Designing a nanobody against a Rhizobium TIGR02444 family protein

The target, a TIGR02444 family protein from Rhizobium: MEKAPDALAEKTLASGNARSGQDSGAARRAAFCANVFDVIVRLYGEPGIASWCLEAQTRHAVDVPSLLFFALADSDGHGTDDGEMQRLLERAGEWRSHFVLPLRHLRLTLRQGRRNTAEIEFYEKIKAAELEAERLQVRRLADDFLPLEGPGGLAARYLETISMPEPEAAELVERLRDATKAVCHGFPIMRTEDLKTS

The starting nanobody, numbered sequentially along its chain: QVQLVESGGGLVQAGGSLRLSCAASGSIATALLSGWYRQAPGKQRELVATIFIDGSTNYADSVKGRFTISRDNAKNTVYLQMNSLKPEDTAVYYCRHIEGFDPPDYDYWGQGTQVTVSS

The two are predicted to dock like this:
């Protein structure tokens, strides 16, 4: 059983003298995390992107929400070192394997079966839960990523970790880079200031 | 599985208005995005307006301020209100509906509805 209350209170008091800076940074991070999934959805909606993602997922088991997150992070010039990149991928993969993929399996099973009204309603609830699990995957990834610094090329590095052939990966990364220019022109991935000032 | 049916197109004079509807055979409340695209004769299909799952919207520059996309989750319908129509808006308008990141079964298109704007 952990000894916690007094240590946490003392840490909180010590942090209180610098709290306005930390509170502002935490608020920016929270606002970014609230928006990043919406930006990923906008990117996914760009012409051709959903089709490219389907092919990558089908042929190479690409984690599409994570790929799109990395493409957006690349567009803003953000990065991290290899060690932290590995940790990000492991945490996102664990969440995906425990929640997203099991819900997808349930949805696909329900889609194939005969349905009455109650089963259709159940299918829709499972579908909504799967999407929420993917939203949470992206928010968790963003939360872990934002304090990091380091080299870019995140989308390409992710695709390398799943052994996508380099020419195929390079083409996908180029398509994503072009699409992020269209999406991010008016919606920078790191626009936490809009949520704070508005 | 999901069927999209557009309606509301037709012939209208320049400066006029039309409201397009896209009725879905299933719930749209969980859709990642819904959009309107258009294709004029001899041109590529282009994005006109998008409404996202969080309710935010995006528009092509050529229609900003004149067109409004909206949705009614209770009716499973997405709308495009088109005001101050110009002859350049003449096209077949298509509804698109994306329900998730696991295609291909989640990327649906309607059959299209013709909009003709005469001077």
């Amino acid at each position: 059983m952990e000894k916690a209350p007094d240590a946490l209170a003392e840490k909180t008091l010590a942090s209180g003298n610098a709290r306005s800076g930390q509170d502002s940074g935490a608020a920016r991070r929270a606002a970014f995390c609230a928006n990043v999934f919406d930006v990923i959805v906008r990117l996914y909606g760009e012409p051709g992107i959903a089709s490219w993602c389907l092919e990558a997922q089908t042929r190479h088991a690409v984690d599409v929400p994570s790929l799109l997150f990395f493409a957006l992070a690349d567009s803003d010039g953000h990065g991290t070192d290899d060690g932290e990149m590995q940790r990000l991928l492991e945490r996102a993969g664990e969440w995906r394997s425990h929640f997203v993929l099991p819900l997808r399996h349930l949805r696909l099973t329900l889609r194939q079966g005969r349905r009455n009204t109650a089963e259709i309603e159940f299918y829709e609830k499972i579908k909504a839960a799967e999407l929420e699990a993917e939203r949470l995957q992206v928010r968790r990834l963003a939360d872990d990523f934002l304090p990091l610094e380091g080299p870019g090329g995140l989308a390409a590095r992710y695709l390398e970790t799943i052994s996508m052939p380099e020419p195929e990966a390079a083409e996908l990364v180029e398509r994503l880079r072009d699409a992020t220019k269209a999406v991010c022109h008016g919606f920078p991935i790191m626009r936490t200031e809009d949520l704070k000032t508005s | 599985q999901v069927q999209l049916v557009e309606s509301g197109g037709g012939l209208v004079q320049a400066g006029g208005s039309l409201r397009l509807s896209c009725a879905a055979s299933g719930s749209i409340a969980t859709a990642l995005l819904s959009g309107w695209y258009r294709q004029a004769p001899g041109k590529q299909r282009e994005l006109v307006a998008t409404i996202f799952i969080d309710g935010s919207t995006n528009y092509a520059d050529s229609v900003k301020g004149r067109f409004t996309i909206s949705r009614d989750n209770a009716k499973n319908t997405v709308y495009l209100q088109m005001n101050s129509l110009k002859p350049e808006d003449t096209a077949v308008y298509y509804c698109r509906h994306i329900e998730g990141f696991d295609p291909p079964d989640y990327d649906y298109w309607g059959q299209g509805t013709q909009v003709t704007v005469s001077s």

All structures and binding outcomes here are computed predictions, not measurements.

Trial 1. The starting nanobody, our first template, receives aspartate in place of Thr30, a CDR1 residue resting against target Ala128. The replacement is expected to leave the complex about as strong, and the template stays. Asp30 finds no steady partner, and binder Phe101 loses a backbone hydrogen bond to target Tyr44, so those contacts seem dispensable.

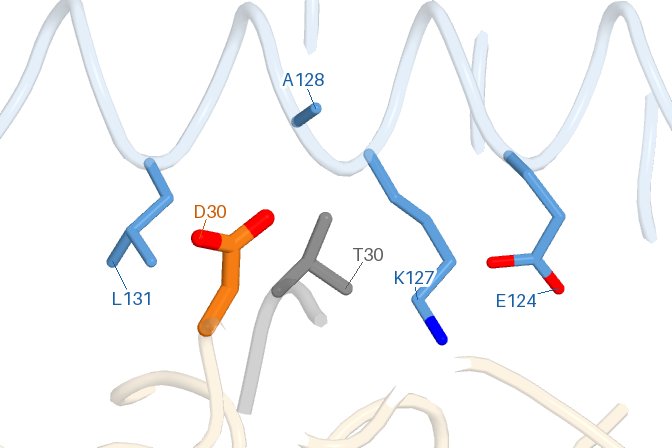
Aspartate (new, orange) in place of Thr30 (old, gray), with target Glu124, Lys127, Ala128 and Leu131 (blue). These views use one predicted model apiece and draw its polar contacts as dashes; the description keeps to bonds found in a majority of the models.

Trial 2. Glutamate goes in place of CDR3 Asp105, which forms a salt bridge with target Arg111. According to the structural model, binding increases greatly, and this becomes the template. Glu105 keeps the bridge and adds a backbone hydrogen bond to Arg111. Binder Asp102 now pairs with target Arg96, and binder Tyr106 hydrogen-bonds to target Glu130. The extra reach may help this particular loop settle.

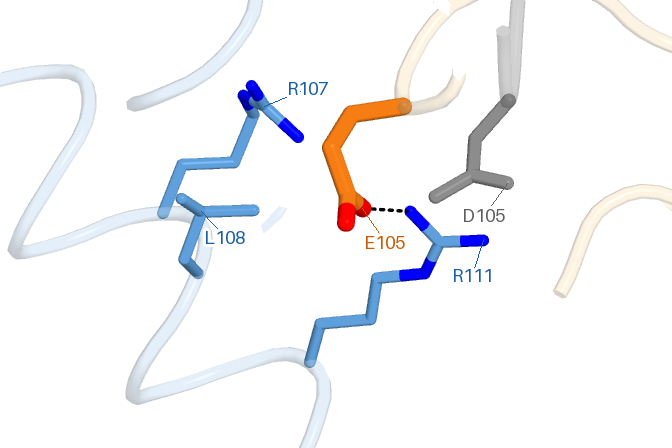
Glutamate in place of Asp105, with target Arg107, Leu108 and Arg111.

Trial 3. Phenylalanine stands in place of CDR2 Ile53, which grazes target Asp38, Val41, Leu131 and Arg135. Predicted affinity falls sharply. The ring meets target Phe37 and the nanobody shifts, suggesting too much bulk for the original fit.

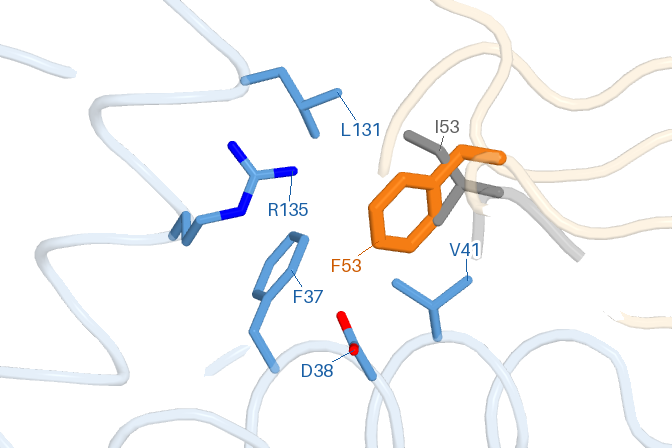
Phenylalanine in place of Ile53, with target Phe37, Asp38, Val41, Leu131 and Arg135.

Trial 4. Serine goes in place of CDR1 Ala29, which has no stable target contact. Against the template, the computed outcome is flat. Serine finds no partner either, which probably explains the indifference.

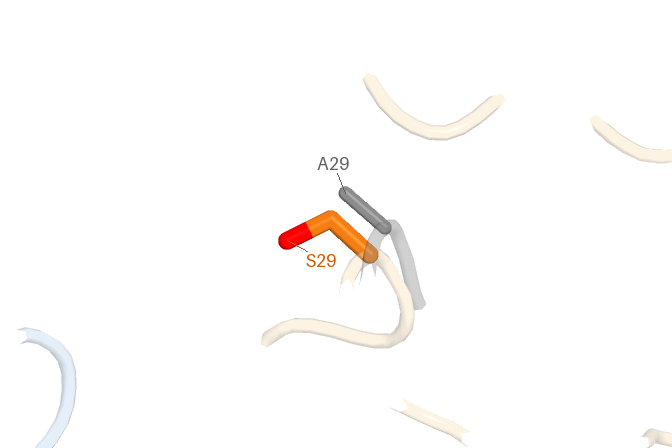
Serine in place of Ala29, with no target residue close enough to draw.

Trial 5. Isoleucine comes in place of CDR3 Glu99, the salt-bridge partner of target Lys127. This is expected to weaken the complex. Ile99 lies against the lysine but cannot pair with its charge, a likely cost. Binder Asp102 also changes partners and approaches the like charge of target Glu130.

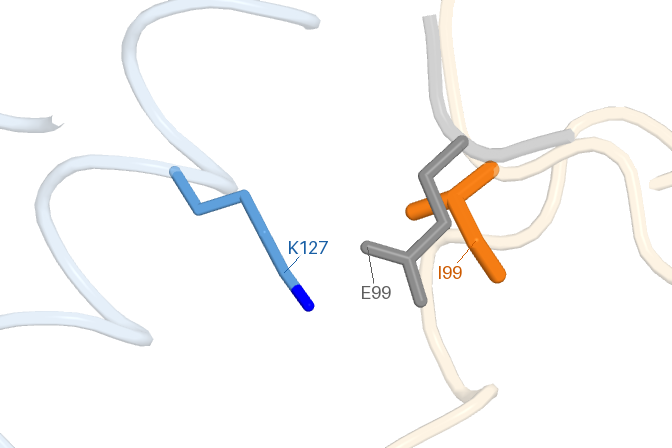
Isoleucine in place of Glu99, with target Lys127.

Trial 6. Threonine goes in place of the same Glu99, still paired with target Lys127 in the template. Modelled binding decreases greatly. Thr99 only brushes target Leu131, and the nanobody moves. Threonine apparently supplies neither glutamate's charge nor isoleucine's packing.

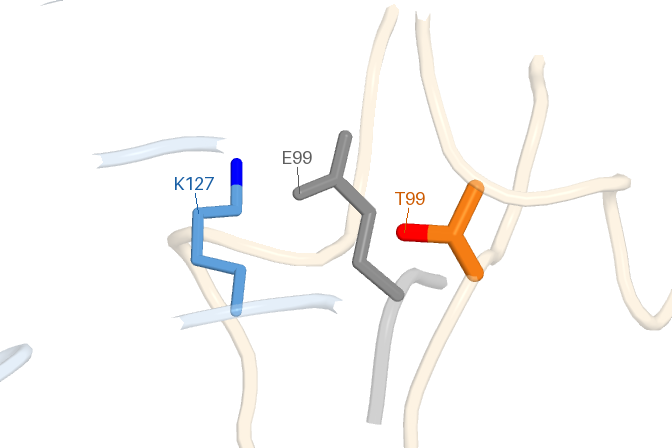
Threonine in place of Glu99, with target Lys127.

Trial 7. Valine stands in place of CDR1 Thr30, which touches target Ala128. With this replacement, affinity is predicted to drop steeply. Val30 contacts target Lys127 and Ala128, while binder Asp54 loses its packing against target Asp38 and binder Asp102 nears target Glu130. These contacts do not readily explain so large a loss.

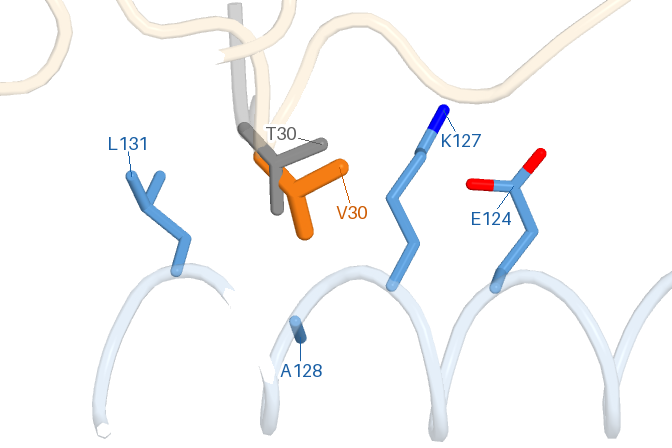
Valine in place of Thr30, with target Glu124, Lys127, Ala128 and Leu131.

Trial 8. CDR3 receives isoleucine in place of Glu99, aspartate in place of Pro104 and glutamate in place of Asp107. In the template, Glu99 pairs with target Lys127, Pro104 skims target Leu54, and Asp107 has no steady partner. The computed outcome is positive for binding, and all three enter the template. Ile99 rests on Lys127, Asp104 meets target Leu108 and makes a backbone hydrogen bond to target Arg111, and Glu107 remains free. Binder Phe101 and Pro103 gain contacts with target Gln57. Since isoleucine alone is unfavorable, one or both companions probably compensate, perhaps by reseating the loop.

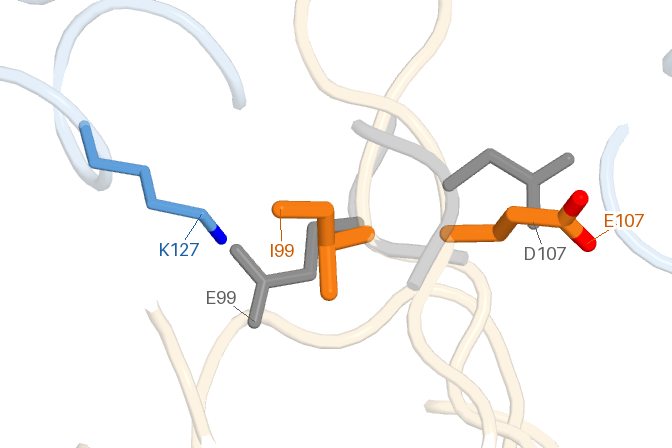
Isoleucine in place of Glu99 and glutamate in place of Asp107, with target Lys127.

Trial 9. Leucine goes in place of Ile53, threonine in place of Pro103 and phenylalanine in place of Asp104. Ile53 grazes target Asp38, Leu131 and Arg135; Pro103 touches target Leu54 and Gln57; Asp104 engages target Leu108 and Arg111. The complex is expected to be about as strong, so the template stays. Leu53 rests on Leu131, Thr103 on Leu54 and Phe104 on Leu108. Each may be tolerated, or gains and losses may cancel.

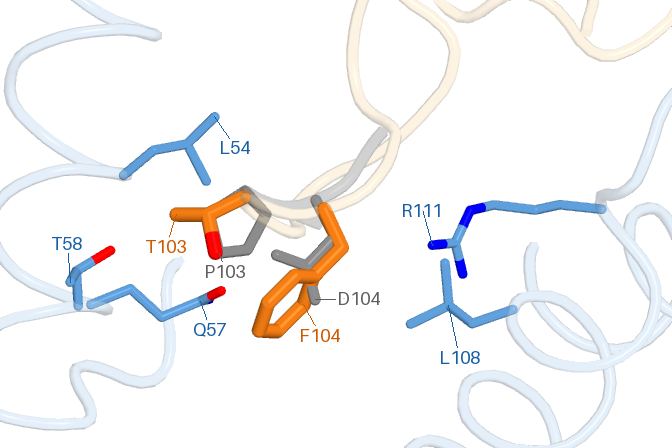
Threonine in place of Pro103 and phenylalanine in place of Asp104, with target Leu54, Gln57, Leu108 and Arg111.

Trial 10. The binder takes isoleucine in place of Asp54, histidine in place of Phe101 and tryptophan in place of Asp102. Asp54 pairs with target Arg42 and Asp102 with target Arg107, while Phe101 sits among target Phe37, Tyr44, Val64, Pro65 and Glu134. According to the model, binding decreases greatly. The variant cannot be placed reliably, so its contacts are unknown. Removing salt bridges while making a nonpolar anchor polar is a plausible cause, but no single replacement can be blamed.

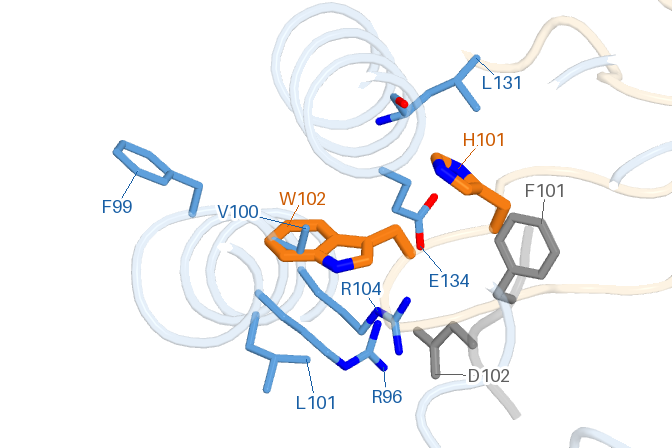
Histidine in place of Phe101 and tryptophan in place of Asp102, overlaid on the template's pose, with target Arg96, Arg104, Leu131 and Glu134.

Trial 11. Tyrosine comes in place of CDR1 Leu32, which nestles against target Phe37, Val41 and Tyr44. Predicted affinity decreases. Tyr32 keeps those partners, reaches target Leu131 and hydrogen-bonds to target Glu134, but binder Ile99 leaves target Lys127. The larger ring may gain local contacts at the expense of the overall fit.

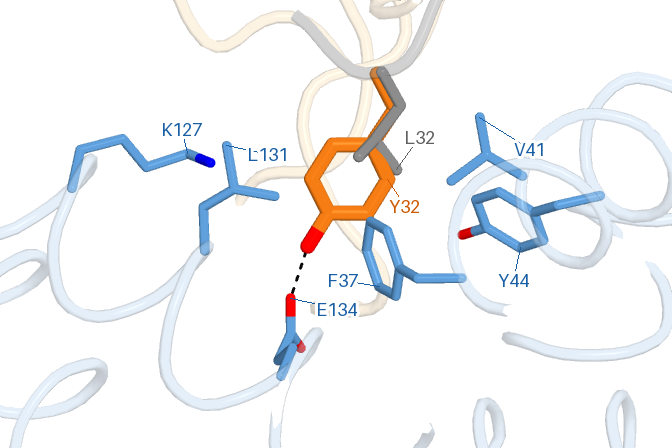
Tyrosine in place of Leu32, with target Phe37, Val41, Tyr44, Leu131 and Glu134.

Trial 12. Methionine goes in place of Leu32, on that same hydrophobic patch. Against the template, the computed outcome is strongly negative. Met32 touches target Val41, Tyr44 and Leu131 but loses Phe37. Leucine's compact, branched shape seems to matter beyond its hydrophobicity.

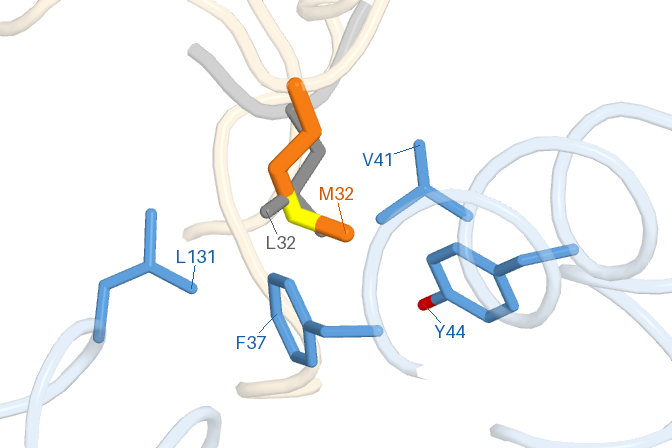
Methionine in place of Leu32, with target Phe37, Val41, Tyr44 and Leu131.

Trial 13. Aspartate returns in place of Glu105, which now pairs with target Arg107 and Arg111 and hydrogen-bonds to target Tyr123. The expected strength of the complex is about the same, and glutamate stays. Asp105 loses the hydrogen bond but keeps the salt bridges. The contrast with trial 2 suggests that the value of extra length depends on the surrounding loop.

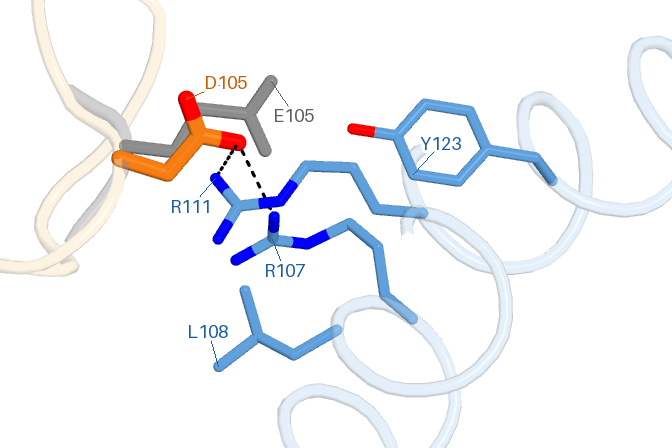
Aspartate in place of Glu105, with target Arg107, Leu108, Arg111 and Tyr123.

Trial 14. Phenylalanine stands in place of Leu32, aspartate in place of Phe52 and tyrosine in place of Ile99. Leu32 occupies its hydrophobic patch, CDR2 Phe52 covers target Val41 and Arg42, and Ile99 touches target Lys127. Modelled binding decreases greatly. The nanobody shifts: Phe32 trades target Tyr44 for Leu131, Asp52 sits by the like charge of target Asp38, and Tyr99 only grazes Leu131. Repulsion and lost packing may both contribute, but the replacements cannot be separated.

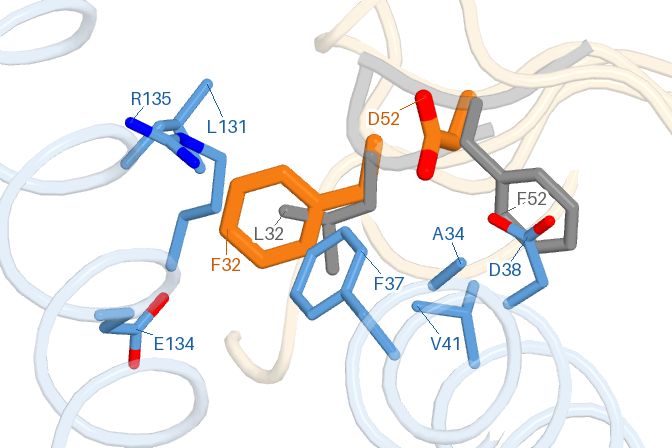
Phenylalanine in place of Leu32 and aspartate in place of Phe52, the template overlaid on the variant's pose, with target Phe37, Asp38, Val41 and Leu131.

Trial 15. Threonine goes in place of CDR3 Phe101, whose ring lies among target Phe37, Tyr44, Val64, Pro65 and Glu134. Affinity is predicted to fall sharply. Thr101 hydrogen-bonds to target Arg104 and Glu134 but retains packing only with Tyr44. Polar bonds apparently cannot make up for vacating a largely hydrophobic pocket.

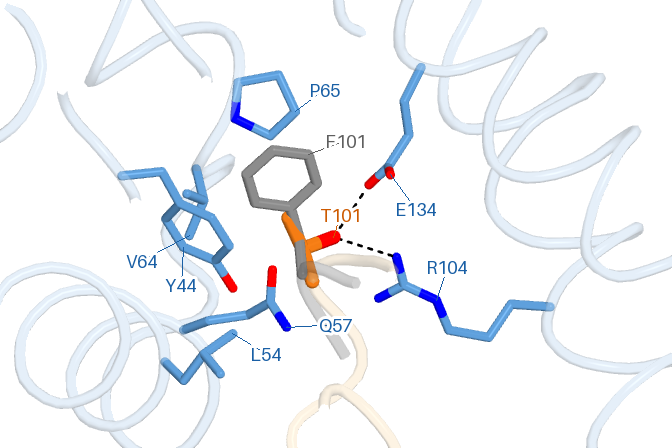
Threonine in place of Phe101, with target Tyr44, Val64, Pro65, Arg104 and Glu134.

Trial 16. Glutamine comes in place of CDR2 Ser56, which hydrogen-bonds to target Arg42. The computed outcome is flat, and serine stays. Gln56 merely brushes the arginine, so that bond probably contributes little.

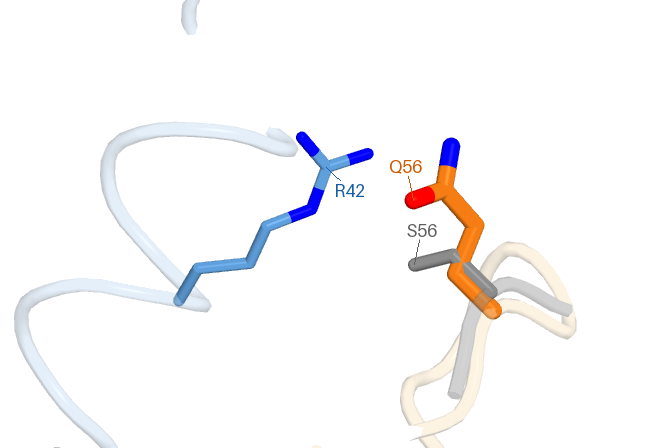
Glutamine in place of Ser56, with target Arg42.

Trial 17. Asparagine stands in place of Phe101, in the pocket beside target Tyr44. This is expected to weaken the complex greatly. Asn101 hydrogen-bonds to target Arg107, Glu130 and Glu134, but the ring's packing disappears. As with threonine, lost nonpolar contact is the likely cause.

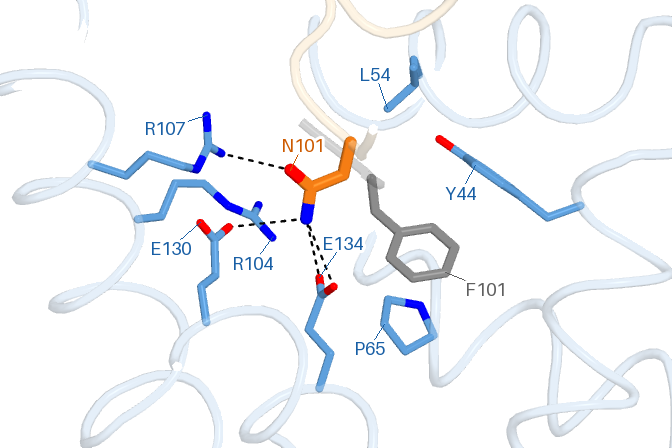
Asparagine in place of Phe101, with target Tyr44, Pro65, Arg107, Glu130 and Glu134.

Trial 18. Alanine goes in place of CDR3 Pro103, which lies against target Leu54 and Gln57. According to the structural model, binding increases, and this becomes the template. Ala103 keeps Leu54 and forms a backbone hydrogen bond to Gln57, while binder Phe101 regains target Ile40. Removing proline's ring frees a backbone amide and may let the loop seat more closely.

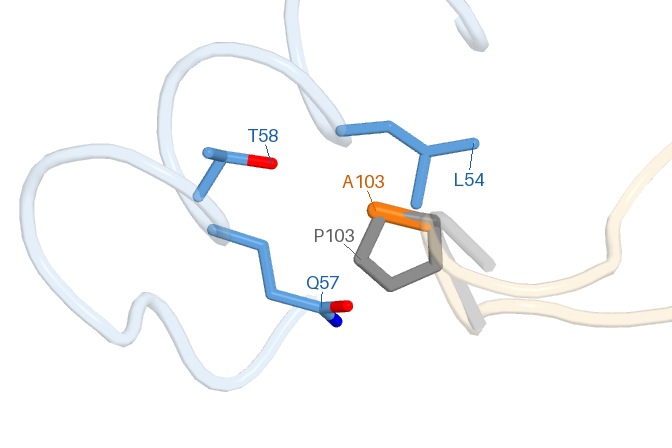
Alanine in place of Pro103, with target Leu54, Gln57 and Thr58.

The best design comes from trial 18 and carries Ile99, Ala103, Asp104, Glu105 and Glu107. It is predicted to bind far better than the start, with a confidently modelled interface.

Its sequence: QVQLVESGGGLVQAGGSLRLSCAASGSIATALLSGWYRQAPGKQRELVATIFIDGSTNYADSVKGRFTISRDNAKNTVYLQMNSLKPEDTAVYYCRHIIGFDADEYEYWGQGTQVTVSS

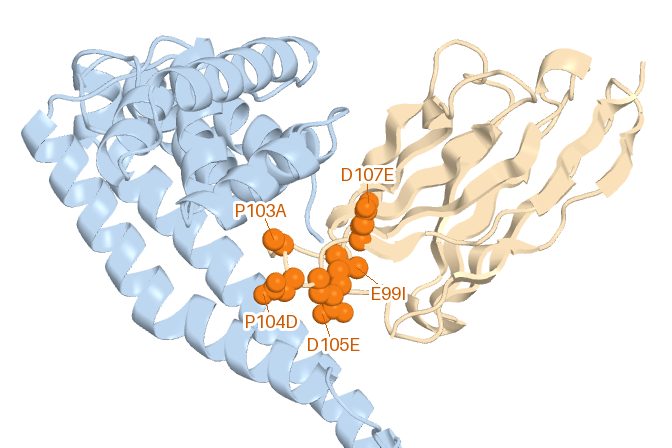
The final complex, with the target pale blue, the binder pale orange and the changed side chains as orange spheres.

Against this helical site, the predictions favor a hydrophobic center flanked by acidic residues. Binder Phe101 supplies a nonpolar ring for the pocket around target Phe37 and Tyr44, with branched Leu32 alongside and Phe52 over target Val41 and Arg42. Binder Asp102 and an acid at 105 meet target Arg104, Arg107 and Arg111. Alanine is favored over proline at binder position 103, whereas Ile99, Asp104 and Glu107 are supported only as a set; without the latter two, glutamate is preferred at 99. Binder positions 29 and 56 tolerate the polar replacements tried. The predictions disfavor small polar residues at 101, tyrosine or methionine at 32, phenylalanine at 53, valine at 30 and threonine at 99, even where these add new contacts.